# A nanobody against a YfiR family protein

A lysine projects from a helix of the target, a YfiR family protein from *Thalassobaculum*, placing a positive charge beside small nonpolar side chains. The binder is a nanobody modelled against this surface. All structures and binding outcomes here are computed predictions, not measurements.

Target sequence: MALASLLATGAVAHPDDDPKAAAVKAAFVYNFAKFATWPARRFLSPSAPVILCVRGDDLEWRALRPLTEKQIGEHPVEVRVLDADMPVDACHIFFSSEFVSGGSLRDALATASRYAVLMVSDMPGFASLGGHIGLVQDHNRLRFQVNLDSVTRTGVKLSSKLLQLAEIVGPASQ

Starting nanobody: QVQLQESGGGLVQAGGSLRLSCAASGSLTDINIVGWYRQAPGKQREFVAISYLGLPNYAGSVKGRFTISRDNAKNTVYLQMNSLEPEDTAVYYCNVEDGFGEYWGQGTQVTVSA

Numbering runs sequentially along each chain, not by an antibody scheme, making that lysine the target's Lys20. Each design is built from and compared with the incumbent, the best design so far. Substitutions are always in the binder.

## The helical face and the CDR3 patch

What follows from I31L+Y52I+F100S, given that binder Ile31 touches target Tyr30, binder Tyr52 covers target Ala23, Ala26 and Ala63, and binder Phe100 nestles among target Phe28, Phe144, Leu162 and Leu165?

Predicted binding is much weaker, and no reliable pose emerges. Removing two aromatic rings plausibly costs nonpolar contact, but the blame cannot be divided among the substitutions.

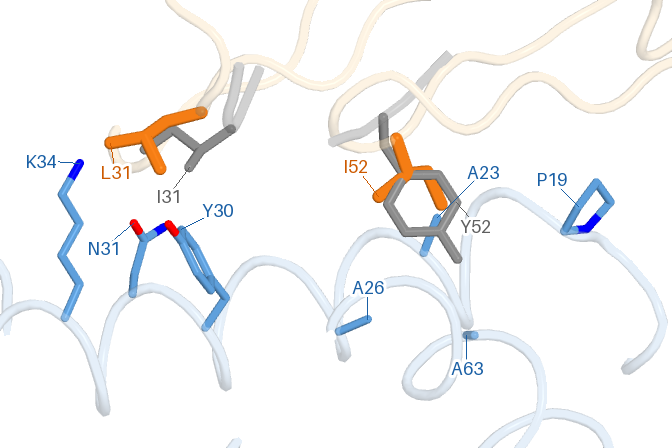
Y52I+I31L overlaid on the earlier pose near target Ala23, Tyr30 and Ala63, with old side chains gray, new ones orange and target residues blue. Here and below, any dashes link polar atoms that lie close in one sampled model; the text goes by what most predictions agree on, which may be fewer bonds.

How does Y52W+G54A fare, enlarging the ring that covers the target's alanines and adding a methyl at binder Gly54, which has no lasting contact?

It underperforms in silico, with its placement uncertain. Tryptophan may be too bulky here, or CDR2 may need glycine's backbone freedom.

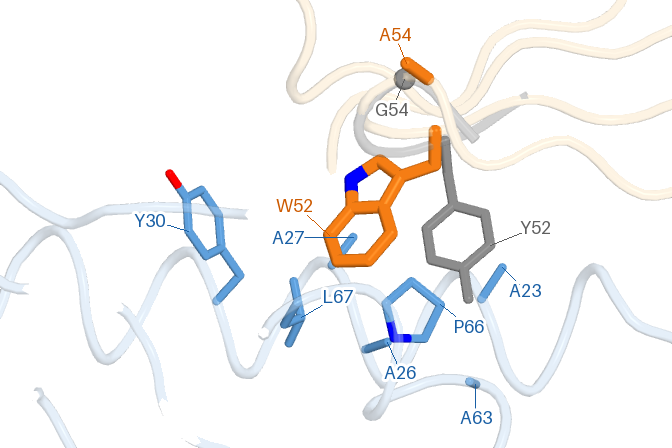
Y52W+G54A laid onto the earlier pose beside target Ala23, Ala26 and Ala63.

Binder Phe100 also hydrogen-bonds through its backbone to target Arg141. What happens with G54S+F100Y, which puts hydroxyl groups on that ring and at the non-contacting position 54?

This design is expected to be a far weaker binder and has no dependable pose. A hydroxyl might suit the nonpolar patch poorly, or serine might distort CDR2. The starting nanobody remains the incumbent.

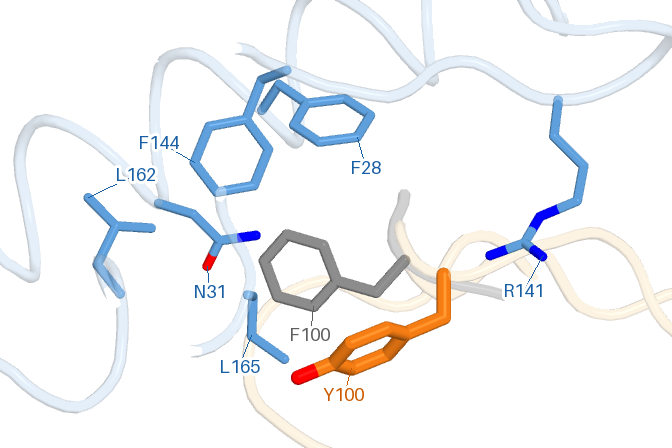
F100Y superimposed on the earlier pose among target Phe28, Phe144, Leu162 and Leu165.

## Target Lys20 and the surrounding loops

In CDR3, binder Asn95 hydrogen-bonds to target Lys20. What does N95D do?

Predicted binding is stronger, and this design becomes the incumbent. Asp95 forms a salt bridge with the lysine, and the likely benefit is a complementary charge at almost unchanged size. The pose also shifts, separating binder Ile31, Ile33 and Ile50 from target Tyr30, Ala23 and Pro19, respectively.

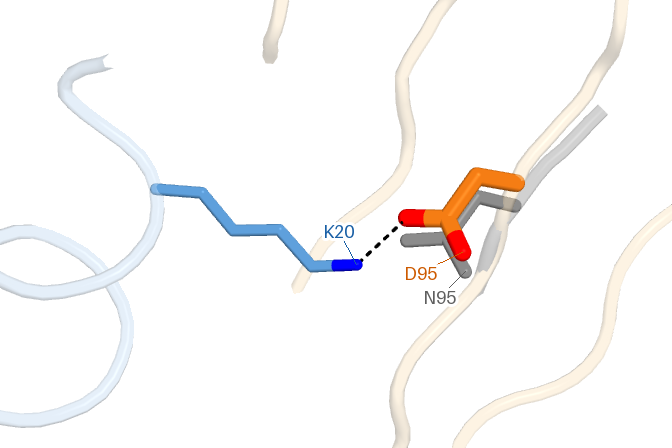
N95D beside target Lys20.

Binder Asn32 grazes target Asn31, while binder Tyr52 now rests on target Ala23 and Ala63 and hydrogen-bonds to the latter's backbone. What is the effect of N32D+Y52N?

The predicted effect is strongly negative, leaving no trustworthy pose. Asparagine can form hydrogen bonds but probably lacks tyrosine's reach and broad face; the new charge at position 32 may also contribute.

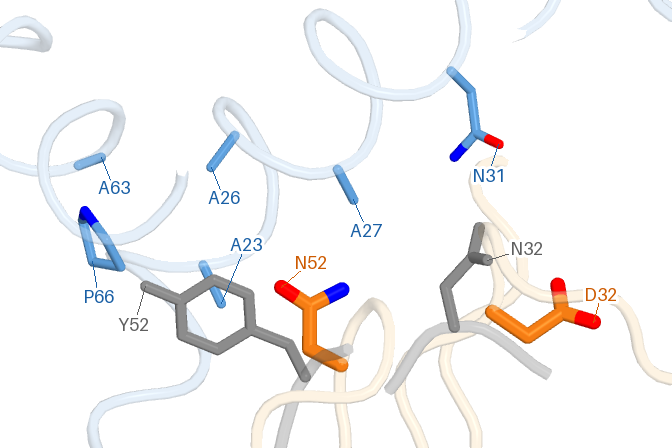
Y52N+N32D with target Ala23, Asn31 and Ala63.

Binder Leu53 lies against target Tyr30, its backbone bonded to target Lys70, and binder Gly101 brushes target Arg141. How does L53R+D95G+G101A, which also replaces the aspartate paired with target Lys20, compare?

It underperforms badly in silico and cannot be placed with confidence. Glycine cannot keep the salt bridge, and arginine brings positive charge near target Lys70; either could be responsible.

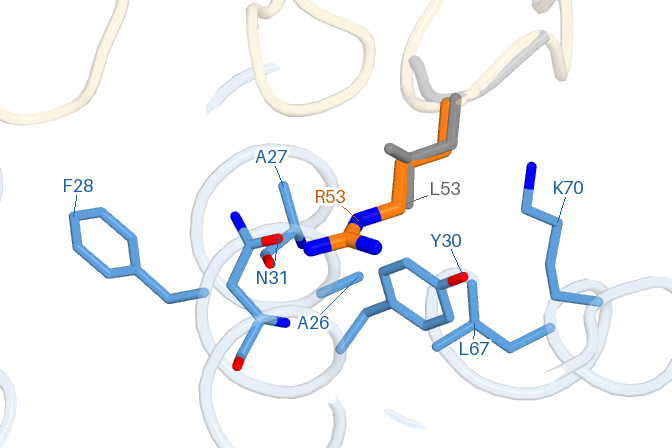
L53R overlaid on the earlier pose near target Tyr30, Leu67 and Lys70.

What comes of Y52D+G99K+F100M, when binder Tyr52 holds its two target alanines, binder Gly99 has no stable partner, and binder Phe100 meets target Leu165 and Arg141?

Predicted binding is greatly reduced, and the interface is unresolved. Aspartate against small nonpolar residues seems unfavorable, as does lysine near the target's arginine, though neither is tested alone.

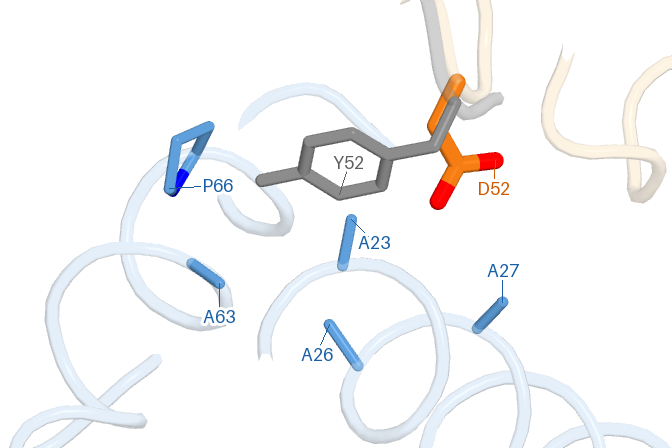
Y52D laid onto the earlier pose by target Ala23, Ala26 and Ala63.

Binder Glu97 touches target Lys20 and Val24, forming a salt bridge with the lysine. What if N32D+E97D shortens it and adds a charge at the light contact with target Asn31?

The result is expected to be a weaker binder. Asp97 keeps the salt bridge but loses target Val24, and binder Asp32 finds no steady partner. Those losses may outweigh new contacts of binder Ile50 with target Pro19 and binder Leu53 with target Leu67.

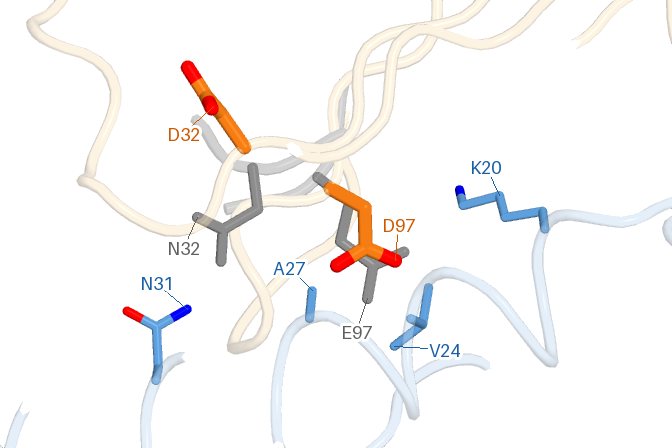
E97D+N32D with target Lys20, Val24 and Asn31.

## CDR2 and its neighbors along the helices

Binder Leu55 sits on target Pro66, and binder Phe100 still reaches target Leu165 and Arg141. Where does L55F+F100M lead?

Predicted binding is far weaker, with no convincing pose. Flexible methionine may replace the ring poorly in this version of CDR3, but no contacts are available to separate the two substitutions.

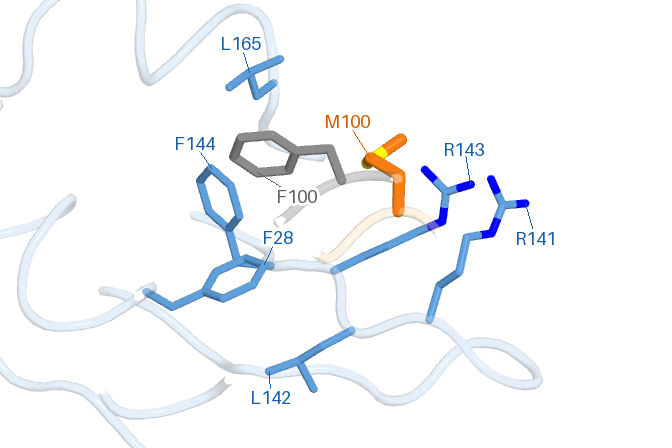
F100M near target Phe28, Arg141 and Leu165.

What about I33E+Y52F, which changes the binder isoleucine touching target Val24 and removes the tyrosine hydroxyl bonded to target Ala63?

The predicted effect is large and negative, and the pose is uncertain. Burying a carboxylate against valine is probably costly, and phenylalanine cannot supply the side-chain hydrogen bond.

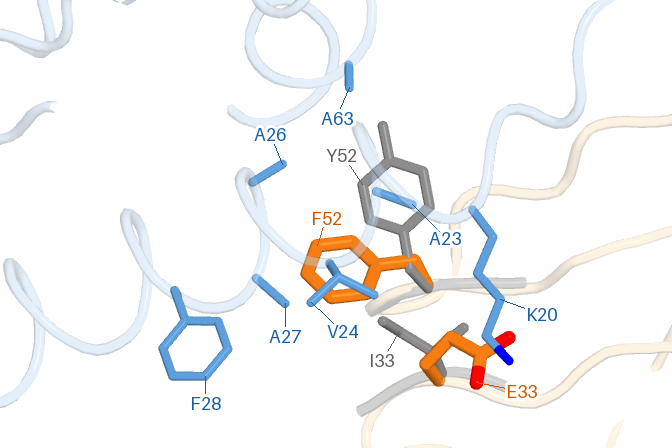
Y52F+I33E superimposed on the earlier pose near target Ala23, Val24 and Ala63.

How does Y52F+L53M+D95P perform, altering the binder's partners for target Ala63, Tyr30 and Lys20, respectively?

It falls far short of the incumbent in silico, without a reliable placement. Both a hydroxyl and a salt-bridging charge disappear, and proline may strain the backbone at the base of CDR3. N95D is still the only substitution carried forward.

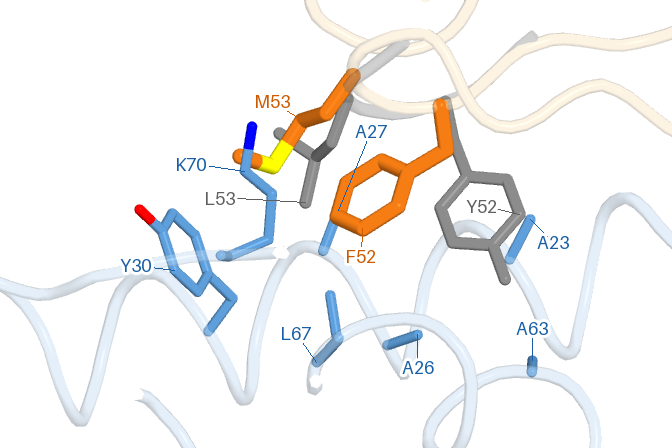
Y52F+L53M overlaid on the earlier pose beside target Tyr30, Ala63 and Lys70.

Binder Asn57 contacts target Pro19, whereas binder Asp98 has no persistent partner. What results from N57W+D98S?

This design outperforms the incumbent in silico, and both substitutions are kept. Trp57 retains target Pro19 and adds target Leu59, Arg62 and Ala63, while binder Ser98 remains unengaged. Binder Ile33 and Ile50 regain their lost contacts and binder Ala59 meets target Asp16, although binder Glu97 loses its salt bridge. The broad indole spanning two helices is the likeliest explanation, but removing the charge at position 98 could also matter.

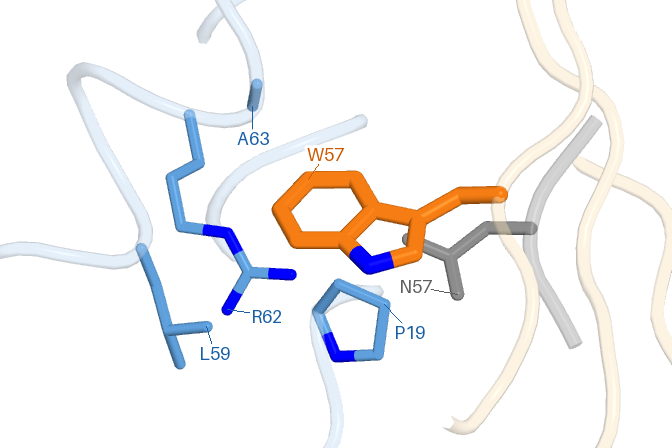
N57W with target Pro19, Leu59, Arg62 and Ala63.

## Around target Val24 and Pro66

Binder Glu97 still lies against target Lys20 and Val24. Binder Gly99 now shares a backbone hydrogen bond with target Leu142, and binder Phe100 only skims target Phe28, Arg141 and Leu142. What does E97V+G99D+F100S bring?

Predicted binding is improved, and all three substitutions enter the incumbent. Val97 touches target Lys20, as does binder Glu102; the backbone of binder Asp99 bonds to target Arg141, and binder Ser100 has no lasting contact. Having largely left its patch, the phenylalanine may have become dispensable, and an acid may suit the nearby arginine. No single substitution can claim the gain.

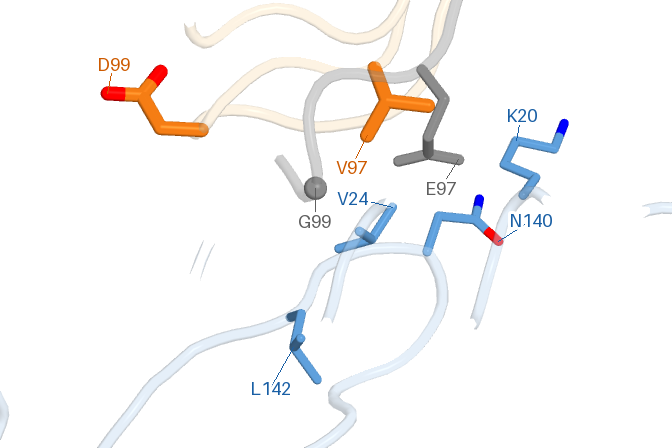
E97V+G99D near target Lys20, Val24, Asn140 and Leu142.

In CDR1, binder Ile33 fits against target Ala23 and Val24. What is the outcome of I33M?

Predicted binding is much weaker, and no dependable pose remains. Since this substitution stands alone, nonpolar character is apparently not enough: isoleucine's compact, branched shape probably fits where a longer, flexible chain does not.

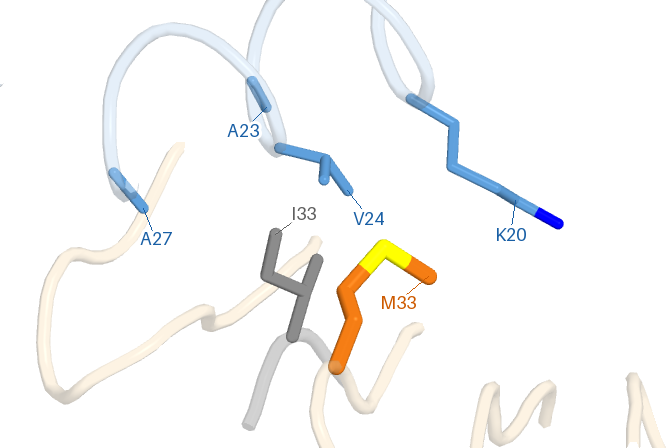
I33M beside target Ala23 and Val24.

Binder Leu55 rests on target Pro66, and binder Tyr58 makes slight contact with target Pro15. How does L55F+Y58S turn out?

It is expected to be a stronger binder and takes over as the incumbent. Phe55 spreads across target Pro66, Leu67, Glu69 and Lys70, while binder Ser58 just brushes target Pro15. Binder Tyr37 and Glu102 stop packing against target Lys20. The ring's wider coverage plausibly helps, but L55F is never tested alone, and its poor predicted result alongside F100M suggests that the accompanying residues matter.

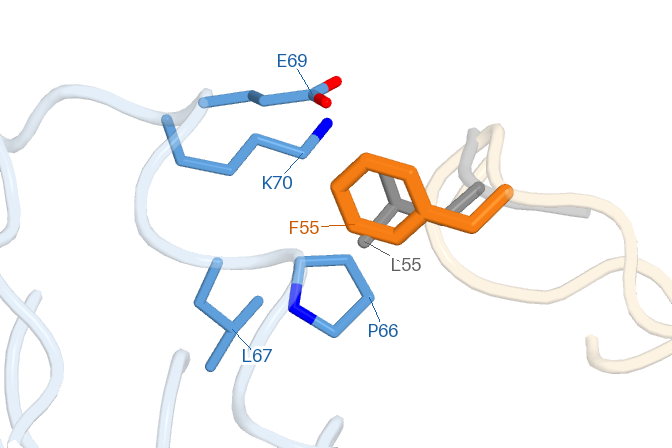
L55F with target Pro66, Leu67, Glu69 and Lys70.

## The whole interface

The best design carries L55F+N57W+Y58S+N95D+E97V+D98S+G99D+F100S. Its predicted binding is far stronger than the starting nanobody's, and its interface is modelled with confidence.

Final sequence: QVQLQESGGGLVQAGGSLRLSCAASGSLTDINIVGWYRQAPGKQREFVAISYLGFPWSAGSVKGRFTISRDNAKNTVYLQMNSLEPEDTAVYYCDVVSDSGEYWGQGTQVTVSA

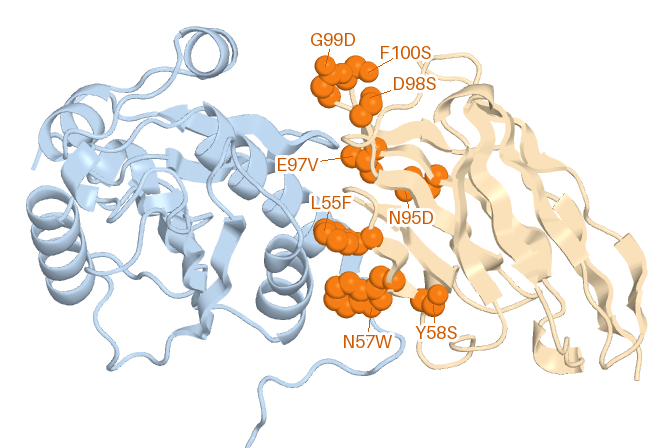
The final complex, with the target pale blue, the binder pale orange and side chains that differ from the start as orange spheres.

The predictions favor negative charge around target Lys20. Binder Asp95 and Glu102 both form salt bridges with it, and N95D is the only gain traced to a single substitution. Nearby, binder framework residues Tyr37, Phe47, Gly60 and Ser61 support the target's stretch from Pro15 to Pro19.

Across the helices, they favor an aromatic CDR2, with Tyr52 for its ring and hydrogen bond and Phe55 and Trp57 for broad coverage, backed by the binder's aliphatic Ile33 and Leu53. In that setting, CDR3 accepts valine at 97, aspartate at 99 and serine at 100.

They disfavor methionine at binder position 33. Every design that replaces the binder's Tyr52, Leu53, Gly54 or Asp95, or puts an acid at 32 or 33, also has weaker predicted binding, although these warnings all come from combined substitutions.